Nanobody variants against a ribonuclease P protein

The target is the protein component of ribonuclease P from Alphaproteobacteria, part of the enzyme that trims the 5′ ends of precursor tRNAs.

Target sequence: MSLPHLKKRKEFLAANKAPYQARPSVVVQCRARNDETDDMRIGFTATKKTGNAVARNRAKRRMREAARALLPQHGRPGHDYVFIARDATKSCDWQGLLDDVKRALIRLSPKV

Starting nanobody (VHH): QVQLVESGGGLVQPGGSLRLSCAASGFTFGDYNMNWVRQPPGKGLEWVSAINGDGRYQYYADSVEGRFTIIRDNDKKMVYLQMTSLKTEDTAVYYCARVDEHEGPLLLDDIKPEGQGTQVTVSS

The site on the target spans strand residues (Y20, A22, R23, V27, Q29, T45, I84), helix residues (L13, N16, K17, K49, R107) and loop residues (P19, P24, T47, R86, D87). Numbering is sequential along each chain and follows no antibody scheme. Every structure and outcome here comes from computation, and none has been measured.

In the starting design, the binder's W47, Y57 and Y59 lie against target A22, P19 and Y20, respectively, while its D62 and E65 form salt bridges with target R23 and R107. The third hypervariable loop, CDR3, contributes H102, P105, L106 and D109. Each step mutates the template, meaning the best design so far, and is compared with it.

1. L to E at position 106 is predicted to diminish binding. In the template, this CDR3 leucine rests against target N16, T45 and I84. The variant cannot be placed reliably on the target, so its contacts are unknown. A carboxylate probably pays too much for losing water beside a nonpolar side chain such as I84. The starting design remains the template.

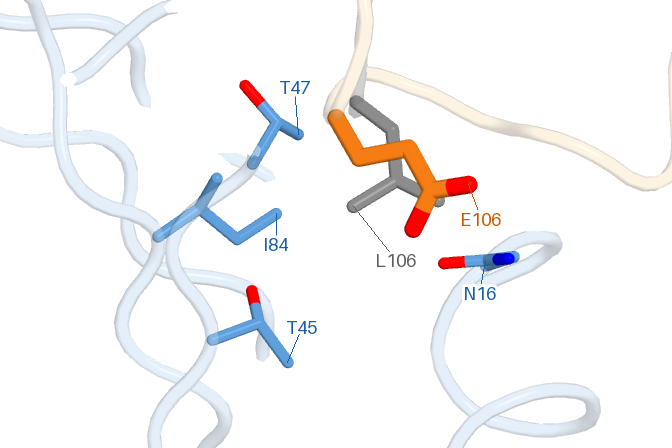
L to E at position 106, with the old side chain in gray, the new one in orange and target N16, T45, T47 and I84 in blue. Throughout, dashed lines are the polar contacts of just the one model drawn; only those that persist from model to model count as bonds in the text.

2. With A to L at position 50, the nanobody is predicted to bind more weakly. Binder A50, at the edge of CDR2, only grazes target Y20, and no dependable binding mode emerges with leucine. There may be too little room here for a larger side chain. Alanine stays.

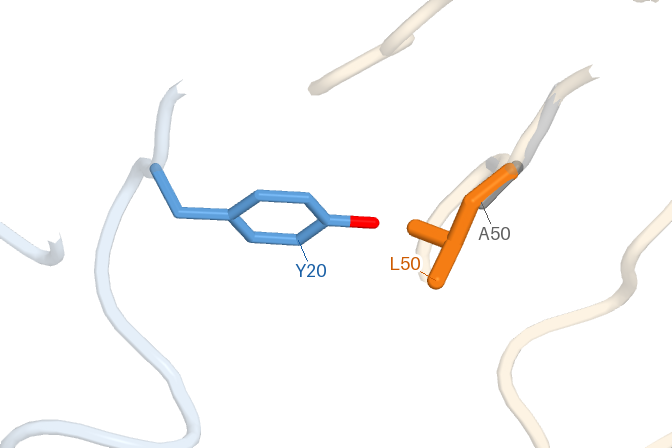
A to L at position 50 beside target Y20, overlaid on the template's pose.

3. H to R at position 102, G to I at position 104 and L to E at position 106 are together expected to reduce affinity. Binder H102 has a backbone hydrogen bond to target N16, and it both touches and hydrogen bonds to target K17. Binder G104 just brushes N16. The variant's contacts are unresolved. Glutamate at 106 is already unfavorable alone in step 1, so the other two mutations cannot be judged, and none is kept.

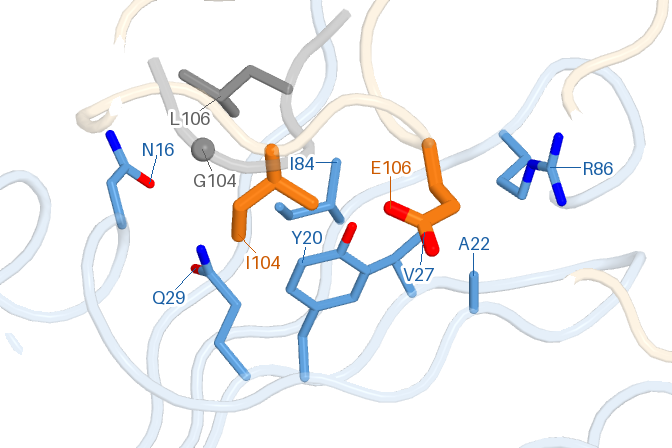
L to E at position 106 and G to I at position 104, overlaid on the template's pose near target N16, Y20, V27, Q29 and I84.

4. E to L at position 103, D to N at position 110 and I to P at position 111 give a variant predicted to bind more weakly. Binder E103 and D110 make only glancing contact with target N16 and K49, respectively, and I111 has no consistent partner. Those contacts explain little, and the variant has no trustworthy pose. Proline might distort the end of CDR3, but this step does not isolate it. The template is unchanged.

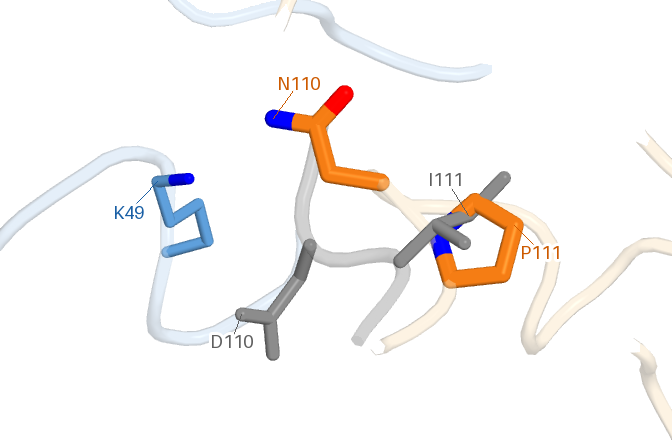
D to N at position 110 and I to P at position 111, overlaid on the template's pose with target K49.

5. Y to H at position 59, E to S at position 103 and L to I at position 108 are jointly predicted to boost binding. H59, just past CDR2, lies against target Y20 as the tyrosine does and adds a hydrogen bond to its backbone. S103 trades a faint contact with target N16 for a backbone hydrogen bond to target R9. Where L108 only skims target A22, V27 and R86, I108 settles against V27 and R86, perhaps because its branch sits closer to the backbone. Elsewhere, binder Y57 gains contact with target A18, the backbone bonding to target N16 passes from binder H102 to E101 and G104, and binder P105 loses touch with target Y20 and V27. No single mutation can take the credit from this step alone, and all three enter the template.

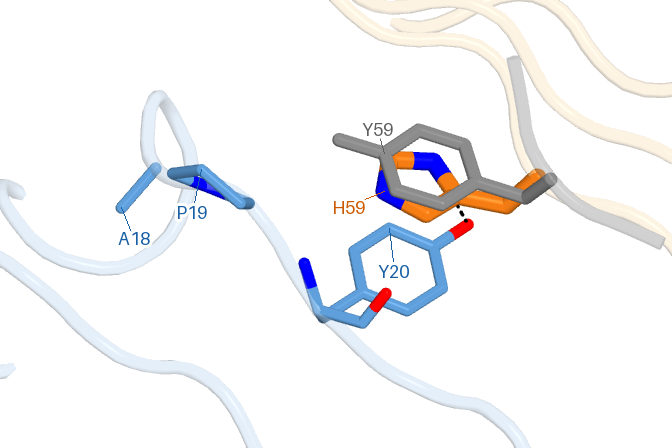
Y to H at position 59, with target A18, P19 and Y20.

6. H to Y at position 59, a reversal, is expected to reduce affinity sharply. With tyrosine restored, the complex has no well-defined arrangement. This isolates histidine as important to the current template, plausibly because its smaller ring can hydrogen bond to the backbone of target Y20 while staying against that residue. H59 is retained.

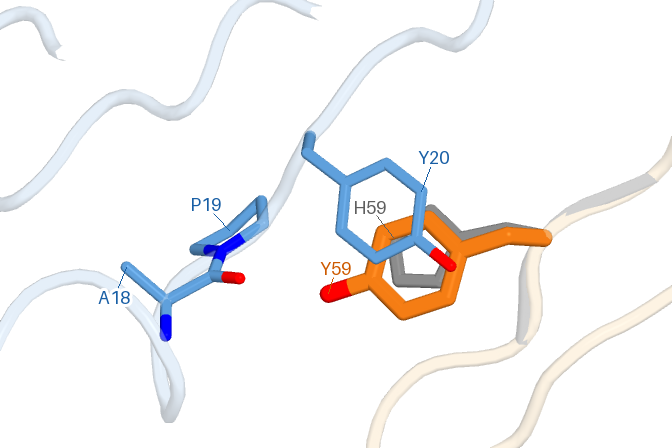
H to Y at position 59, overlaid on the template's pose near target A18, P19 and Y20.

7. D to P at position 100 is predicted to diminish binding greatly. Binder D100 has no lasting contact with the target and the variant cannot be placed, so contacts do not explain the loss. Proline restricts the backbone and removes an amide hydrogen, which may disturb the shape of CDR3. The mutation is dropped.

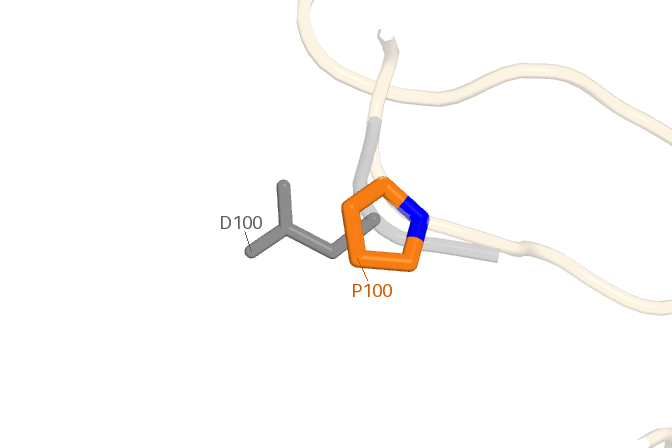
D to P at position 100, overlaid on the template's pose, with no target residue near enough to draw.

8. After D to P at position 109, the nanobody is predicted to bind far more weakly. Binder D109 sits against target R86 and D87, forming a salt bridge with R86 and a hydrogen bond to the backbone of D87, despite that residue's like charge. It also has a backbone hydrogen bond to target K49. No reliable pose is found with proline, which lacks the carboxylate and may also bend the loop. The template keeps D109.

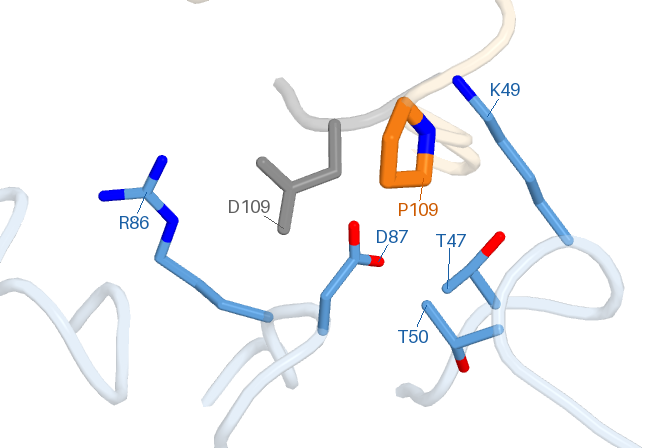
D to P at position 109, overlaid on the template's pose among target T47, K49, T50, R86 and D87.

9. A to F at position 50 is expected to reduce affinity by a wide margin. Alanine's light touch on target Y20 gives way to an uncertain placement of the whole binder. Taken with the leucine of step 2, this suggests that extra bulk crowds the interface here, even when it is hydrophobic. The template stands.

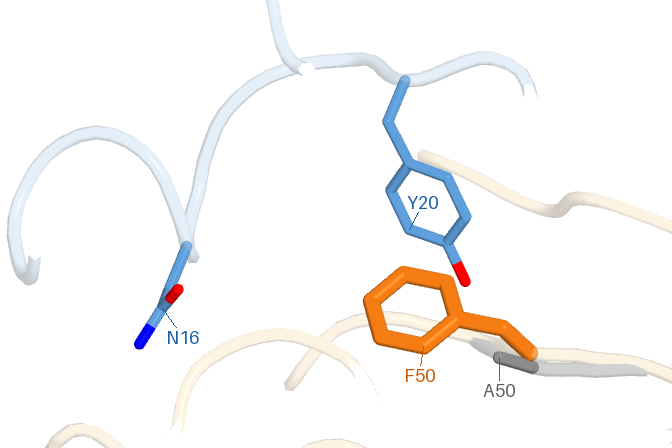
A to F at position 50, overlaid on the template's pose with target N16 and Y20.

10. D to T at position 109 is predicted to diminish binding severely. Threonine can form hydrogen bonds, but it is neutral and cannot replace the salt bridge to target R86. Its own contacts are undetermined. Since it constrains the backbone much less than proline, the loss points toward the aspartate side chain itself, which stays.

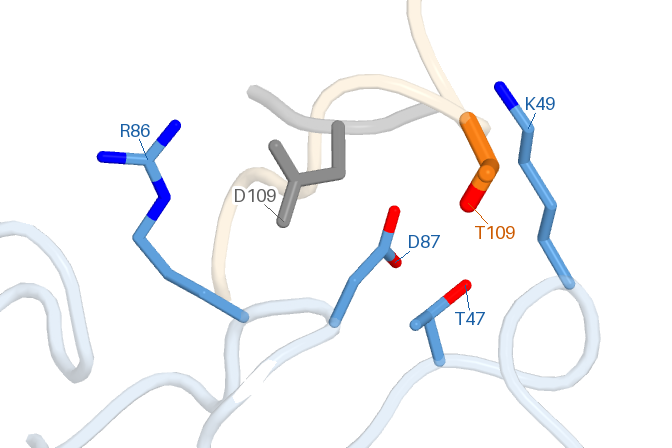
D to T at position 109, overlaid on the template's pose near target T47, K49, R86 and D87.

11. With D to Q at position 109, the design is predicted to bind much more weakly. Glutamine is polar but longer and uncharged, and again no credible complex results. All three replacements fit the inference that a short, acidic side chain suits target R86 and the backbone of D87. The mutation is not kept.

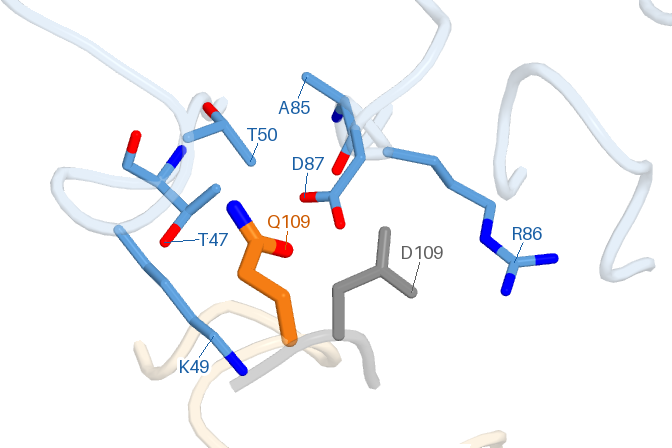
D to Q at position 109, overlaid on the template's pose among target T47, K49, T50, A85, R86 and D87.

12. I to Y at position 108 is expected to reduce affinity greatly. Binder I108 fits against target V27 and R86, whereas the tyrosine variant has no settled pose. A long aromatic side chain with a polar tip is probably too large for a space that suits a compact aliphatic one. Isoleucine remains.

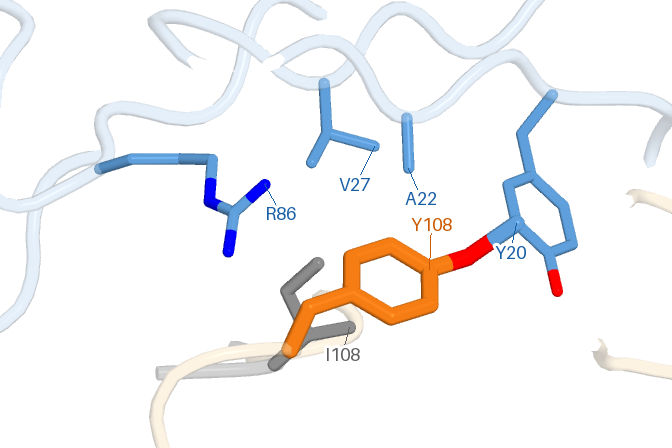
I to Y at position 108, with target Y20, A22, V27 and R86.

13. E to D at position 101, L to H at position 106 and D to G at position 109 are together predicted to diminish binding steeply. In this template, E101 has a backbone hydrogen bond to target N16, and L106 leans on the same residue. The new contacts cannot be assigned. Losing D109 could be enough, given steps 8, 10 and 11, though the shorter acid at 101 and the polar ring at 106 may contribute. All three are discarded.

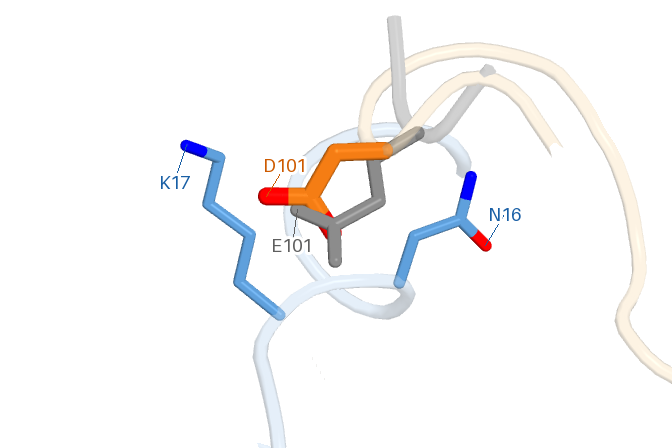
E to D at position 101, overlaid on the template's pose with target N16 and K17.

14. Y to D at position 57, G to A at position 104 and I to V at position 108 yield a design predicted to bind far more weakly. Binder Y57 covers target A18 and P19, G104 has a backbone hydrogen bond to target N16, and I108 meets target V27 and R86. The variant's placement is unclear. Aspartate and valine both offer less nonpolar surface, and alanine limits backbone freedom, but these effects cannot be separated. The template is unchanged.

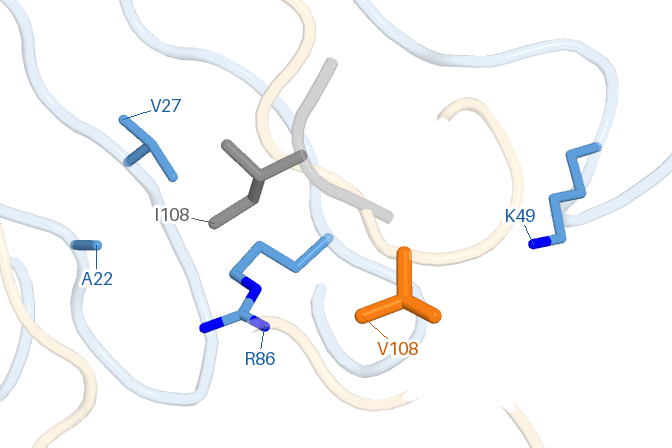
I to V at position 108, overlaid on the template's pose near target A22, V27, K49 and R86.

15. Y to W at position 57 is expected to reduce affinity sharply. The CDR2 tyrosine lies over target A18 and P19, and aromatic rings often pair well with proline. Tryptophan nonetheless gives no dependable pose, suggesting that ring size or the tyrosine hydroxyl also matters. Y57 stays.

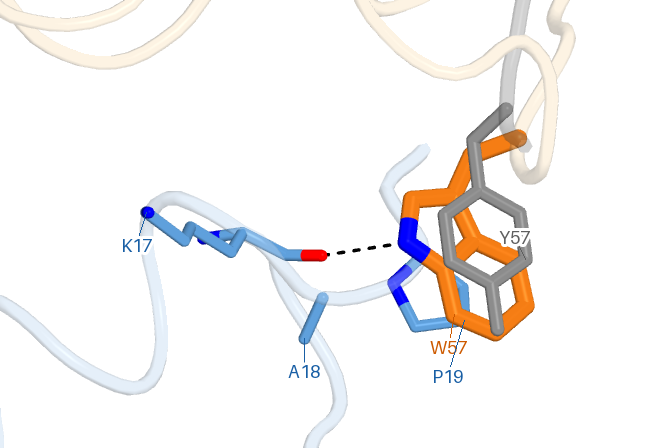
Y to W at position 57, with target K17, A18 and P19.

16. Changing Y to I at position 57 is predicted to diminish binding greatly. Isoleucine is hydrophobic but has no flat face to offer target P19, and its contacts remain unresolved. Together with step 15, this implies a preference for tyrosine's particular shape and chemistry. The mutation is set aside.

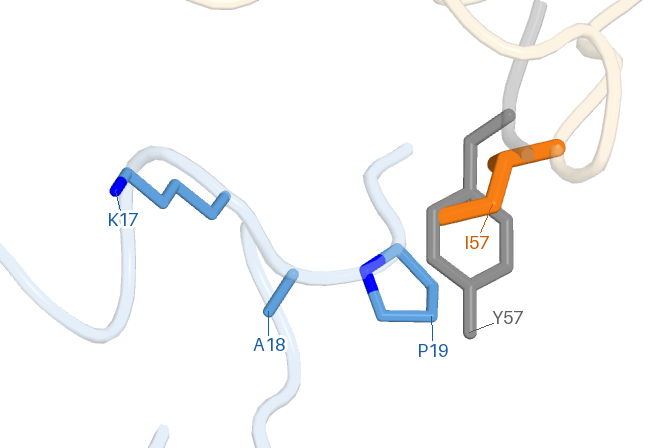
Y to I at position 57, with target K17, A18 and P19.

17. D to N at position 110 is expected to enhance affinity greatly. In the current template, D110 touches target T47 and K49 and hydrogen bonds to T47, while N110 keeps only the K49 contact. Further along the loop, binder P105 returns to target Y20 and V27, and binder H102 regains its backbone hydrogen bond to target N16 but loses its hydrogen bond to K17. The backbone bonds from binder E101 to target N16 and from binder S103 to target R9 also disappear. The local contacts do not explain the gain. Removing a charge next to binder D109 may let CDR3 seat better on the target's strands. N110 joins the template.

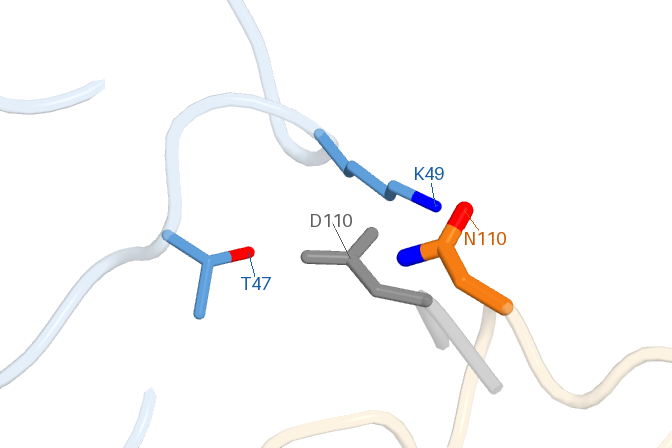
D to N at position 110, with target T47 and K49.

18. With S to L at position 103, the nanobody is predicted to bind more tightly. Both residues merely brush target N16, so the contacts offer no clear reason, although an effect on loop shape is possible. L103 is carried forward. Both L103 and N110 also occur in step 4, which casts suspicion on that step's proline at 111, though the template differs as well.

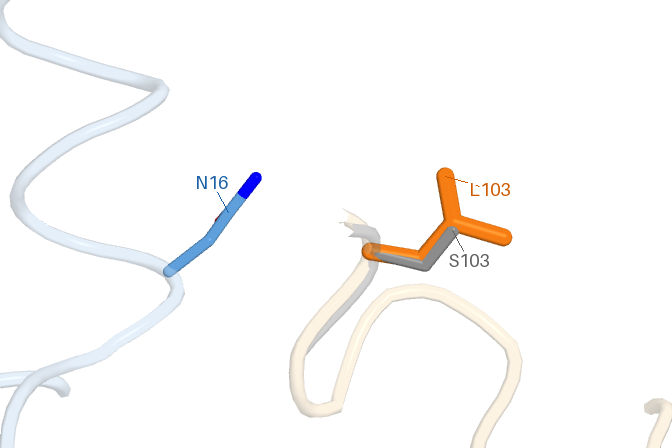
S to L at position 103, with target N16.

19. H to Y at position 59, now on the updated template, is predicted to diminish binding. Tyrosine rests against target P19 and Y20 but lacks histidine's hydrogen bond to the Y20 backbone. The loss is smaller than in step 6 but runs the same way, suggesting that the hydrogen bond is worth more than the added contact with P19. Histidine stays.

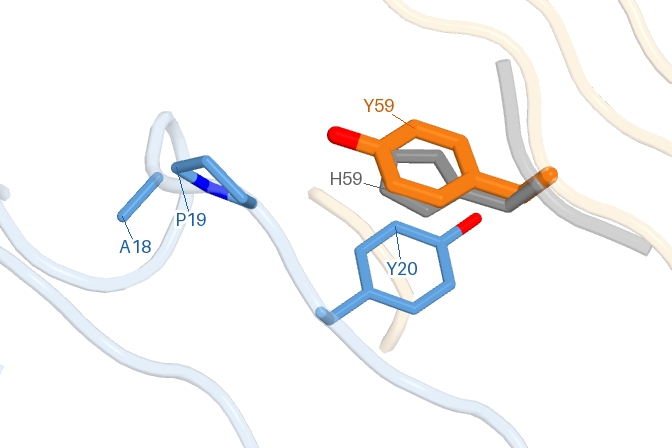
H to Y at position 59, with target A18, P19 and Y20.

The best design overall comes from step 18 and is predicted to bind far more tightly than the start. Its net mutations are Y to H at position 59, E to L at position 103, L to I at position 108 and D to N at position 110, and its interface is modelled with confidence.

Final sequence: QVQLVESGGGLVQPGGSLRLSCAASGFTFGDYNMNWVRQPPGKGLEWVSAINGDGRYQHYADSVEGRFTIIRDNDKKMVYLQMTSLKTEDTAVYYCARVDEHLGPLLIDNIKPEGQGTQVTVSS

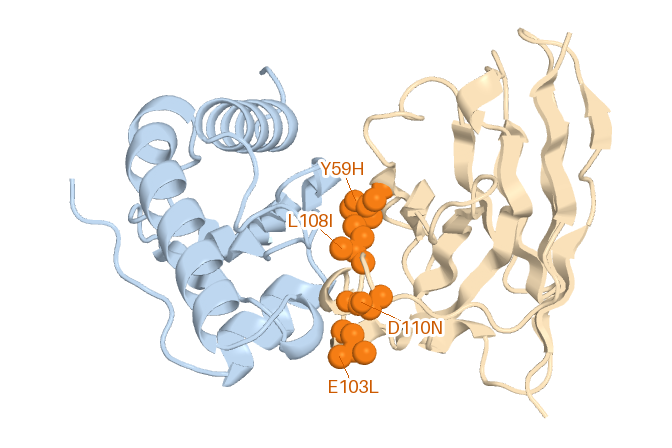
The whole final complex, with the target in pale blue, the binder in pale orange and the side chains that differ from the start as orange spheres.

Against this target, the predictions favor a CDR3 that lays compact nonpolar side chains across the strands: P105 on target Y20, V27, Q29 and I84, L106 on target T45 and I84, and I108 on target V27 and R86. Beside this patch they favor aspartate at 109, paired with target R86, followed by neutral asparagine at 110 against target K49. Leucine is preferred to serine at 103, despite making little contact. Around CDR2, the favored residues are tyrosine at 57 over target P19, histidine at 59 bonded to the backbone of target Y20, and a small residue at 50.

The final model also has binder W47 against target A22, binder H102 at target N16 and K17, and salt bridges from binder D62, E65 and E101 to target R23, R107 and K17, respectively. As with P105, no step tests these positions individually. The predictions argue against bulk at 50, glutamate at 106, tyrosine at 59 or 108, proline at 100, and every tested replacement of Y57 or D109.